# Side chain by side chain: a minibinder for a HIRAN domain-containing protein

The target is a HIRAN domain-containing protein from Oscillospiraceae.

Target sequence: MKKKRFVTVVGGKHYLGTEVFSPGQTLVCKKEPQNSHDAEAVWVGVSPSCQAGYLANSPYTVAKGTMSAGRLYDQVPDVFRVRVLFVAGSQVICRVCPEQ

Starting minibinder sequence: GIENLDLSPEETRMAGRIGLNFIKDWYRRLMAEAEKEGSPERRRALEAEIREHVVATMRFYLSYAPEFRPFLEGFIRELEAA

Co-folded model of the target and the binder:
């Protein structure tokens, strides 16, 4: 069964701030297996070269109803896109875009 | 740029419920911070500001994605009535 997958983006205040995110915006996601802090880290950018955050991978940061990066990890390619749905506080809710 | 969400009816239901829960969690956190005010008058003012801000945020999302209205309008009315 193919389900649409939703994710949480965090860390925006450490990069471009949260005001750069808008509903309908497409963001680029890249797996970062070499990340020494989290082998399931998924980098998030407003473009392939401009970081805007990371996918949430902690029960403290993953919004209810969205998937953690770790649960998503084996279901997506190394580079994929997400679309912004909601922005509130320091968190951004996105849906995973279909593969092209 | 901002693009259409292009959600199916099933995707819209899922996203709408996630979004409402996310917004309610955000609202609860803001209200918890307001409760820390020692002055009752200051606290009431902050709570009113929070309600206005959260309603404005939801109305912004509805201006962009009106398909979420069935999920958000009840909470909008609740906050406006407070």
């Amino acid at each position: 069964m193919k389900k649409k997958r939703f994710v949480t983006v965090v860390g925006g205040k450490h990069y471009l701030g949260t005001e750069v995110f808008s509903p309908g915006q497409t963001l680029v996601c890249k797996k970062e297996p070499q990340n020494s802090h989290d082998a399931e880290a998924v980098w998030v950018g407003v473009s392939p070269s401009c970081q805007a955050g990371y996918l949430a991978n902690s029960p403290y940061t993953v919004a209810k109803g969205t998937m953690s990066a770790g649960r998503l990890y084996d279901q997506v390619p190394d580079v994929f896109r997400v679309r912004v749905l909601f922005v509130a506080g320091s968190q951004v809710i996105c849906r995973v875009c279909p593969e092209q | 740029g901002i693009e259409n969400l292009d959600l199916s009816p099933e995707e819209t239901r899922m996203a709408g419920r996630i979004g409402l829960n996310f917004i309610k969690d955000w609202y609860r956190r803001l209200m918890a911070e307001a409760e820390k005010e020692g002055s009752p008058e200051r606290r009431r003012a902050l709570e009113a500001e929070i309600r206005e801000h959260v309603v404005a945020t939801m109305r912004f999302y509805l201006s962009y994605a009106p398909e979420f209205r069935p999920f958000l309008e009840g909470f909008i009315r609740e906050l406006e009535a407070a």

Every structure and binding outcome here comes from prediction, and none has been measured.

## Variant 1: I2V

Q: What does I2V, a small trim in the binder's N-terminal loop, do?

A: Predicted binding is about the same, so the starting design remains the running best. Ile2 only grazes target Pro23, and valine makes no lasting contact. Binder Glu3 loses its salt bridge to target Arg83, and binder Tyr64 lets go of target Gly24, which suggests that those contacts contribute little.

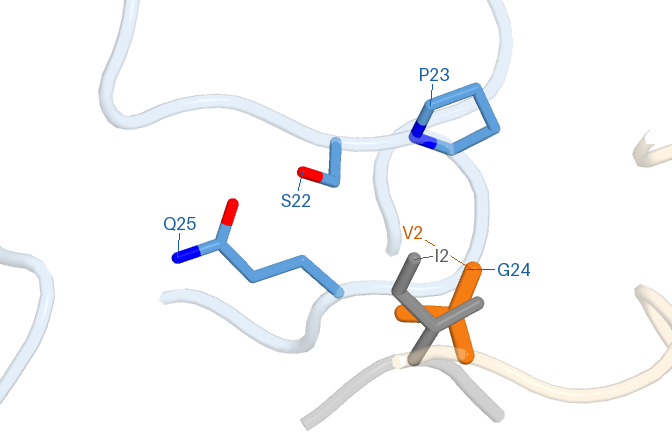
I2V near target Pro23 and Gly24, with the old side chain in gray, the new one in orange and target residues in blue. In every panel, a dashed line is a polar contact in that particular model; the description keeps to bonds found in a majority of the models.

## Variant 2: I23Y

Q: How does I23Y, which puts an aromatic ring into helix 1, fare?

A: Predicted binding is much stronger, and this variant becomes the running best. Binder Ile23 hardly reaches target Phe86, whereas tyrosine lies against the target's strand residues Phe86, Val87 and Ala88 and hydrogen bonds to the Val87 backbone. Binder Tyr61 gives up its own bond to that backbone, and binder Tyr64 leaves target Gly24. The longer side chain probably repays those losses by covering nonpolar surface while also supplying a polar partner.

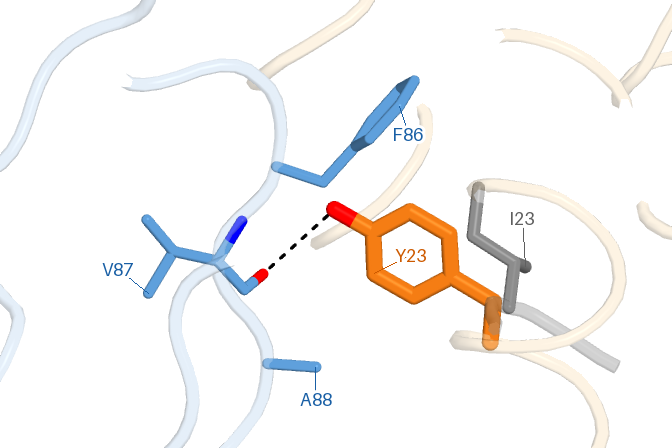
I23Y beside target Phe86, Val87 and Ala88.

## Variant 3: E11I

Q: What happens when E11I swaps a charge in helix 1 for a branched hydrocarbon?

A: The mutation leaves predicted binding much weaker and is dropped. In the running best, binder Glu11 rests against target Lys4 and forms a salt bridge with it. The variant yields no reliable complex to inspect, but a likely explanation is that isoleucine offers nothing to this positively charged part of the target.

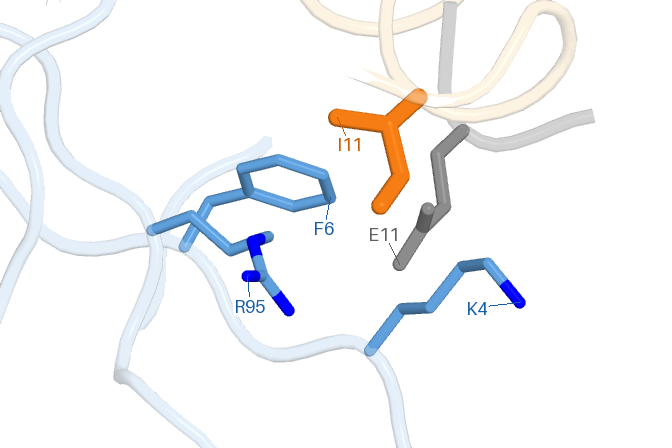
E11I with target Lys4, Phe6 and Arg95.

## Variant 4: N4D

Q: Does N4D, which adds a negative charge to the N-terminal loop, make a difference?

A: Predicted binding hardly moves, and the running best keeps Asn4. Both asparagine and aspartate hydrogen bond to target Arg83 through their backbone, which may be why the side chain matters little. An added contact between binder Met14 and target Lys4 brings no evident benefit.

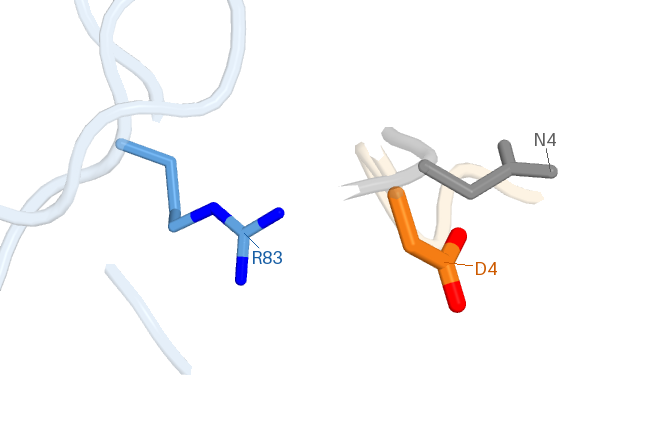
N4D next to target Arg83.

## Variant 5: F22N

Q: What follows from F22N, which replaces a ring in helix 1 with a small amide?

A: Predicted binding is weaker, so the running best stands. Binder Phe22 spans target Phe86, Val87, Ala88, Gln91 and Ile93. Asparagine keeps only Ile93 of these, turning to target Ala63 and the backbone of Lys64. The hydrogen bond to target Val87 also passes from binder Tyr23 back to Tyr61. New polar contacts, including a salt bridge from binder Asp25 to target Lys64, apparently cannot replace the lost nonpolar packing.

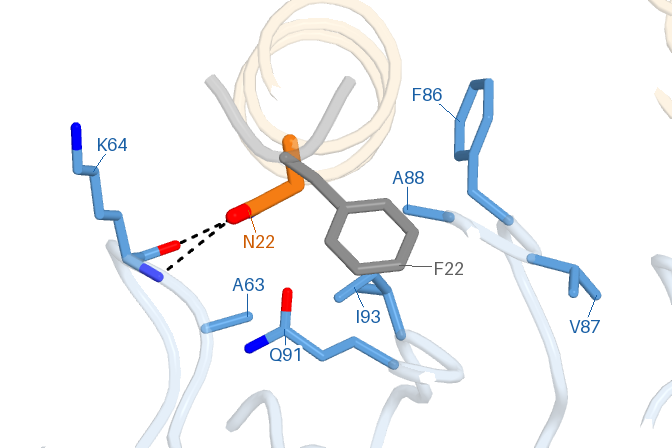
F22N among target Ala63, Lys64, Phe86, Ala88 and Ile93.

## Variant 6: E52R

Q: How does the design respond to E52R, a charge reversal in helix 2?

A: Predicted binding is essentially unchanged, and the mutation is not carried forward. Neither glutamate nor arginine makes a consistent contact with the target, so the position seems too remote for its charge to count.

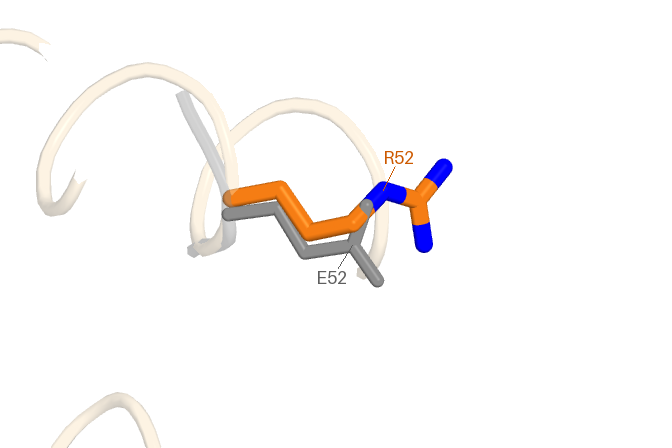
E52R, with no target residue near enough to be drawn.

## Variant 7: I18N

Q: What is the effect of I18N, a polar replacement of similar size in helix 1?

A: The result is much weaker predicted binding, and Ile18 stays. That isoleucine nestles against target Phe6 on a strand and Gly65 in a loop. With asparagine, the binder cannot be placed on the target with confidence. Burying an amide here probably costs its hydrogen bonds to water and returns little.

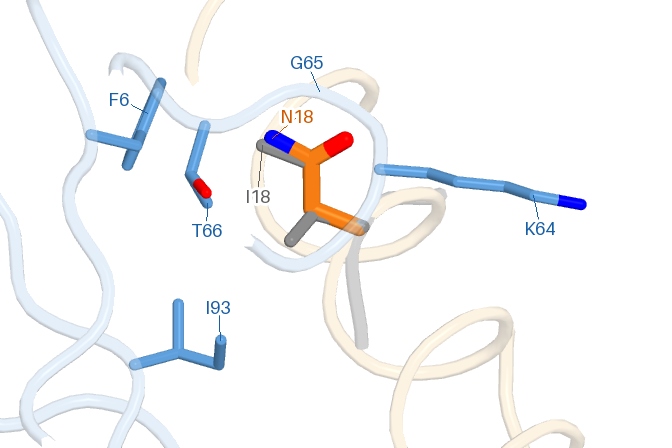
I18N, with the variant laid onto the earlier design's pose, near target Phe6, Gly65, Thr66 and Ile93.

## Variant 8: A15T

Q: Where does A15T, which adds a methyl and a hydroxyl in helix 1, leave the design?

A: Predicted binding becomes much weaker, so the running best is unchanged. Binder Ala15 sets its methyl group against target Phe6. No trustworthy arrangement emerges for the variant, so the cause is uncertain. Threonine may both crowd a close fit and bring a polar group into nonpolar surroundings.

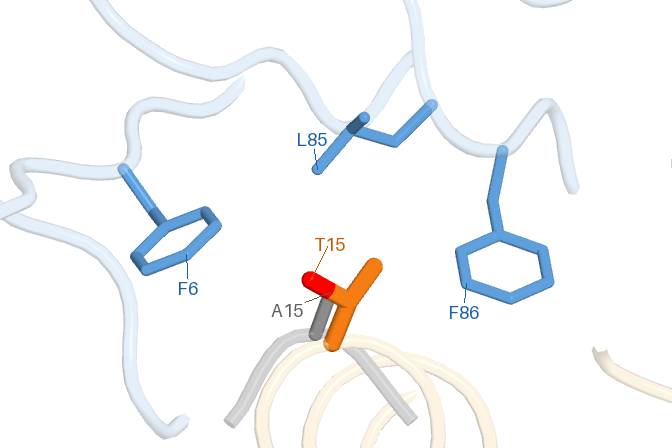
A15T with target Phe6, Leu85 and Phe86.

## Variant 9: F68K

Q: What comes of F68K, which exchanges a ring in helix 3 for a flexible, charged chain?

A: This variant is predicted to bind much more weakly and is set aside. Binder Phe68 meets target Phe86, ring against ring, while the lysine version has no dependable modelled complex. Lysine presumably loses the aromatic packing and places a charge beside a surface that cannot stabilize it.

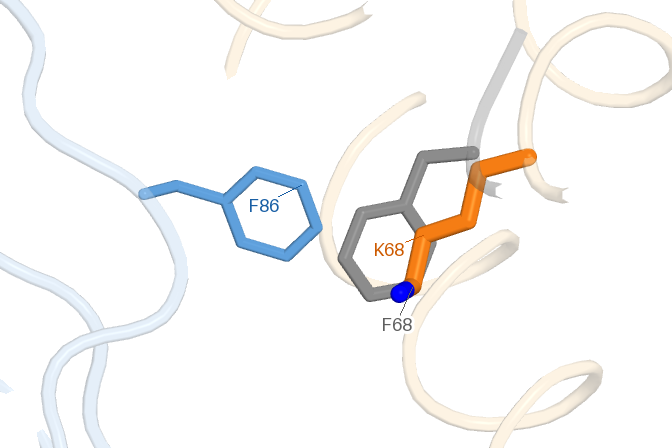
F68K beside target Phe86.

## Variant 10: E3L

Q: How does E3L, which makes an acidic position in the N-terminal loop nonpolar, turn out?

A: Predicted binding is stronger, and E3L joins I23Y in the running best. Binder Glu3 makes a backbone hydrogen bond to target Arg83, while Leu3 settles against target Pro23 instead. Covering the proline's nonpolar ring is plausibly worth more than a hydrogen bond for which water can compete.

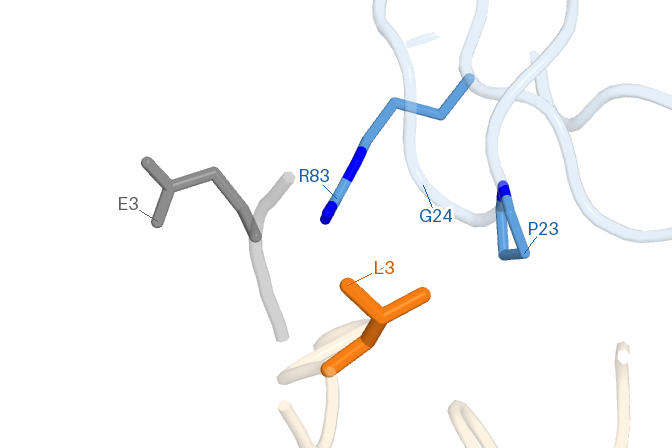
E3L, with the old binder laid onto the new pose, near target Pro23, Gly24 and Arg83.

## Variant 11: D6L

Q: What about D6L, an acid-to-leucine mutation further along that loop?

A: Here predicted binding is weaker, and Asp6 is retained. The aspartate has no persistent target contact, and leucine only brushes target Arg95, while binder Ile18 loses touch with target Ile93. These contacts do not clearly explain the result, though aspartate may help the loop hold its shape.

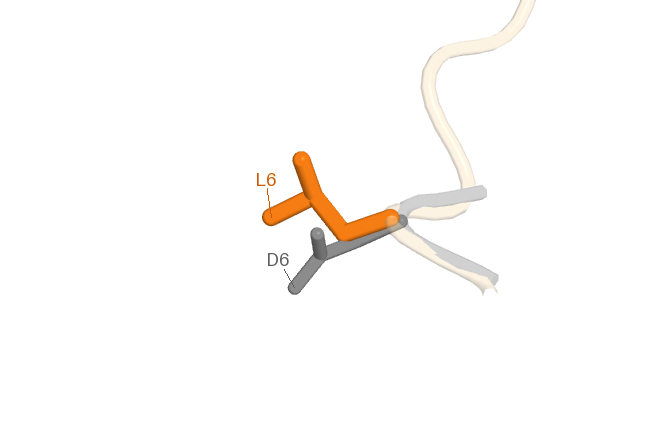
D6L, with no target residue within drawing range.

## Variant 12: W26F

Q: What does W26F, a move to a smaller aromatic side chain in helix 1, change?

A: It makes predicted binding weaker, so Trp26 remains. Both side chains touch target Ala88 and Gly89, but the variant loses contacts elsewhere. Binder Tyr23 no longer hydrogen bonds to target Val87, and binder Ile18 and Phe60 part from target Ile93 and Pro23, respectively. The broader tryptophan may help seat the whole binder.

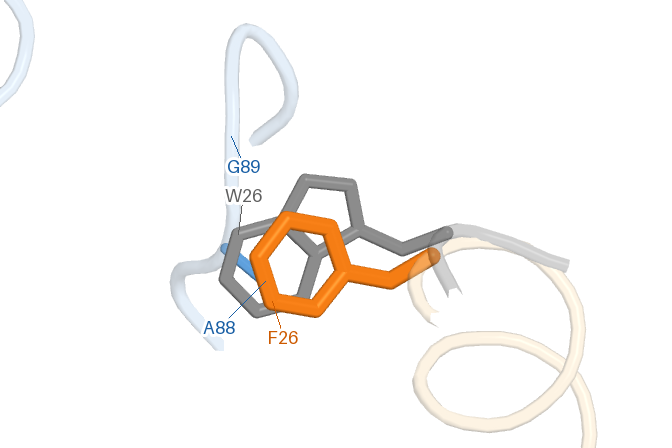
W26F next to target Ala88 and Gly89.

## Variant 13: A15V

Q: How does A15V, which adds purely nonpolar bulk to helix 1, compare with the running best?

A: Its predicted binding is weaker, and it is not kept. Valine reaches target Phe86 as well as alanine's partner, Phe6, and some new contacts form elsewhere. However, binder Ile18 lifts away from target Phe6 and Ile93. Together with A15T, this suggests that a branched side chain is too large here and displaces a more valuable neighbor.

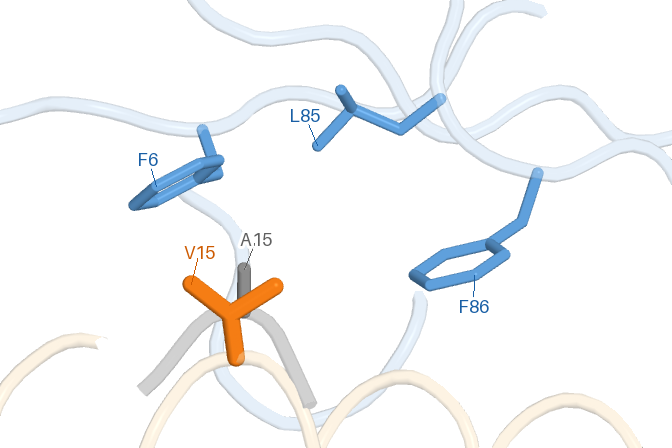
A15V with target Phe6, Leu85 and Phe86.

## Variant 14: F68N

Q: What happens with F68N, a small, neutral, polar replacement in helix 3?

A: Predicted binding is much weaker, and the running best keeps Phe68. Asparagine loses the ring's contact with target Phe86 and finds no regular partner. Binder Ile18 also slips off target Ile93. Since both lysine and asparagine fare badly, the missing hydrophobic ring is a likelier cause than charge alone.

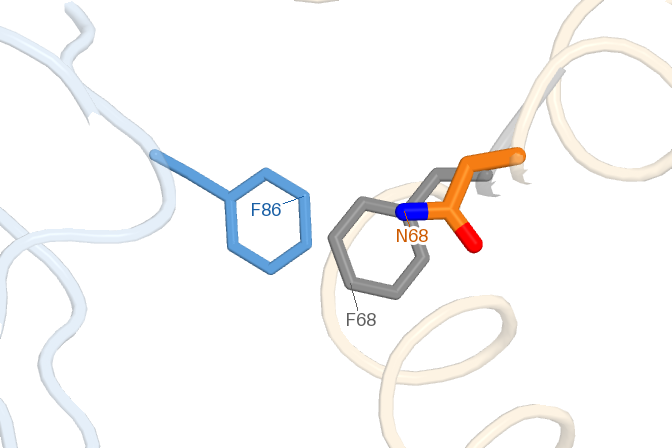
F68N beside target Phe86.

## Variant 15: Y61V

Q: What results from Y61V, which shrinks a large side chain in helix 2?

A: Predicted binding comes out stronger, making E3L/I23Y/Y61V the running best. Binder Tyr61 touches target Pro23, Phe86 and Val87, while valine reaches only Phe86. Binder Leu5 gains a backbone hydrogen bond to target Arg95. The contacts alone do not account for the gain. One possibility is that, with binder Tyr23 now bonded to target Val87, another tyrosine crowds the same patch.

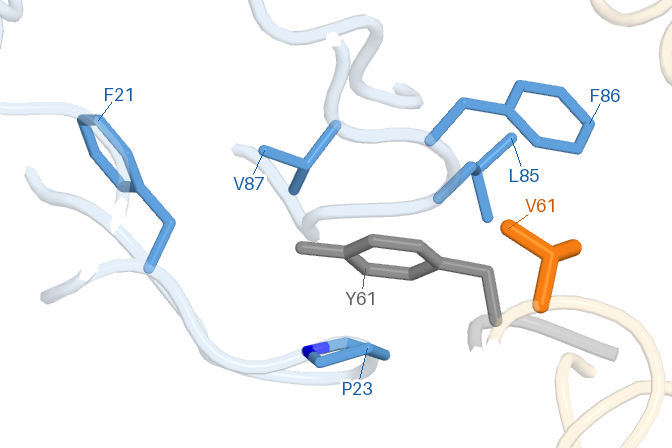
Y61V among target Pro23, Leu85, Phe86 and Val87.

## Variant 16: Y64F

Q: Does Y64F, which removes a hydroxyl from helix 2, shift the prediction?

A: Predicted binding stays about level, and the running best holds. Binder Tyr64 leans on target Pro23 and hydrogen bonds to the backbone of target Leu85, whereas phenylalanine keeps only the packing. Binder Leu3 picks up target Gly24, and binder Glu11 loses its salt bridge to target Lys4. On balance, the hydroxyl looks dispensable.

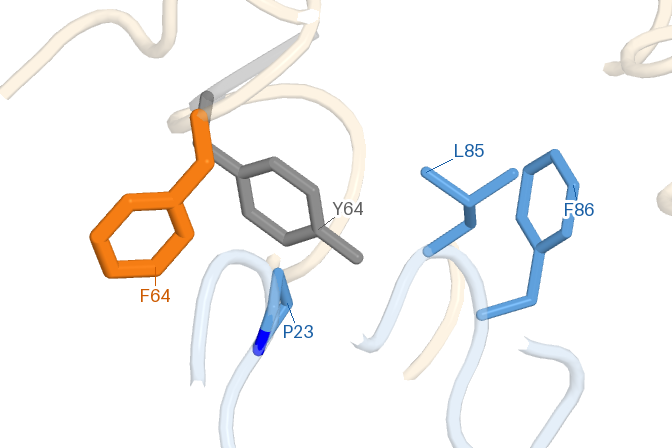
Y64F near target Pro23, Leu85 and Phe86.

## Variant 17: F22V

Q: How does F22V, a compact nonpolar replacement in helix 1, perform?

A: Predicted binding is stronger, and F22V enters the running best. Valine keeps phenylalanine's contacts with target Phe86, Ala88, Gln91 and Ile93, giving up Val87. Binder Glu11 gains a salt bridge to target Arg95 and binder Met14 reaches target Lys4, although some hydrogen bonds near the binder's N-terminus disappear. Read alongside F22N, this implies that the site suits a nonpolar side chain, and that a compact one may let the helix settle better.

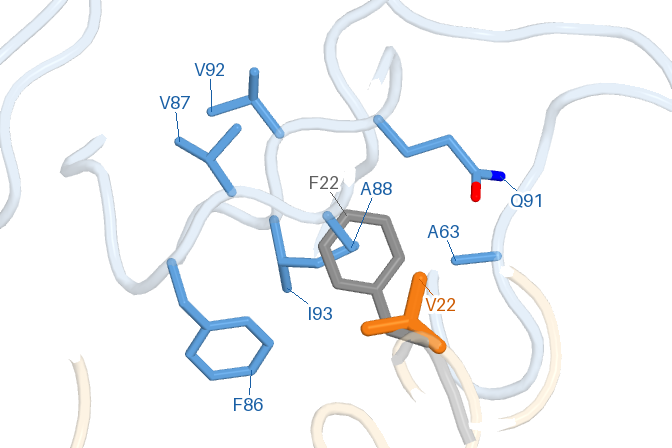
F22V among target Phe86, Val87, Ala88, Gln91 and Ile93.

## Variant 18: Y64L

Q: What is the outcome of Y64L, an aromatic-to-aliphatic mutation in helix 2?

A: There is no clear change in predicted binding, so Tyr64 stays. Leucine preserves the contact with target Pro23 but cannot bond to the target's Leu85 backbone. Binder Asn4 and Leu5 regain backbone hydrogen bonds to target Arg83 and Arg95, while binder Glu11 loses its salt bridge to the latter. An aromatic ring seems unnecessary here.

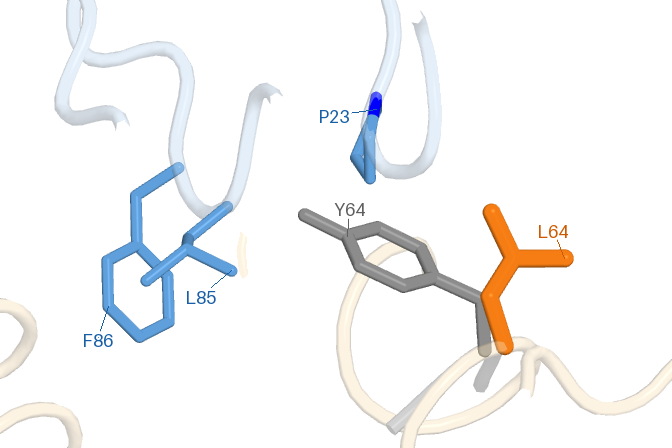
Y64L with target Pro23, Leu85 and Phe86.

## Variant 19: Y64R

Q: What does Y64R, a positive charge at the same position, do?

A: Predicted binding is again similar, and the mutation is not adopted. Arginine only skims target Pro23 and lacks tyrosine's bond to target Leu85. Binder Leu3, Asn4 and Leu5 gain contacts with target Gly24, Arg83 and Arg95, respectively. These may compensate, or binder position 64 may simply contribute little.

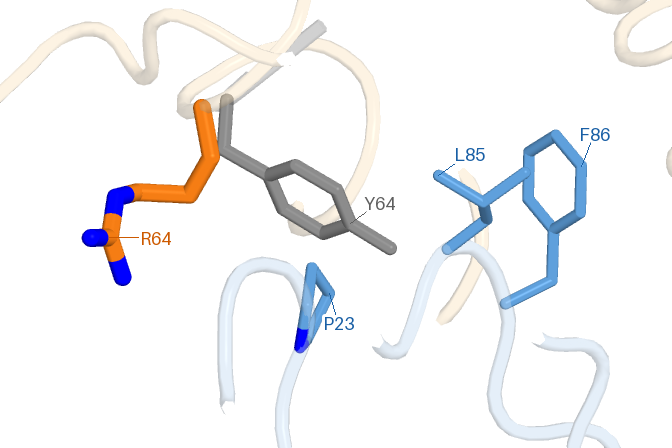
Y64R beside target Pro23, Leu85 and Phe86.

## What this target wants from a binder

The best design overall is E3L/F22V/I23Y/Y61V. Its predicted binding is much stronger than the starting design's, and its interface is modelled with confidence.

Final sequence: GILNLDLSPEETRMAGRIGLNVYKDWYRRLMAEAEKEGSPERRRALEAEIREHVVATMRFVLSYAPEFRPFLEGFIRELEAA

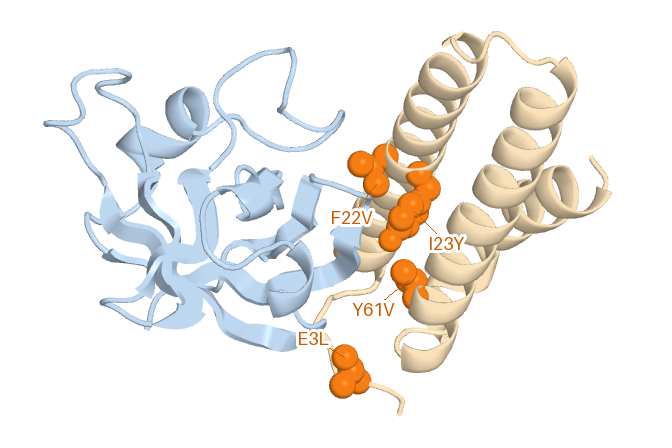
The final complex, with the target in pale blue, the binder in pale orange and the side chains that differ from the start as orange spheres.

The predictions favor a closely fitted, mostly nonpolar face over the target's strands, around Phe6, Phe86 to Ala88, and Ile93. Binder helix 1 carries most of it. It does best with a tiny Ala15 and a hydrophobic Ile18 against target Phe6, a compact Val22 by target Ile93, Tyr23 bonded to the backbone of target Val87, and a broad Trp26 over target Ala88 and Gly89.

Around that center, the predictions favor an acidic binder Glu11 near target Lys4 and Arg95, binder Phe68 against target Phe86, and binder Leu3 on target Pro23. With Tyr23 present, valine is preferred to tyrosine at binder position 61. Binder positions 2, 4, 52 and 64 tolerate the replacements tried.

The changes to avoid in the binder are polar side chains at 18, 22 or 68, branching at 15, a smaller ring at 26, and hydrophobic replacements for Asp6 or Glu11. In these models, touching more of the target is no guarantee of stronger predicted binding: each side chain also has to leave its neighbors well seated.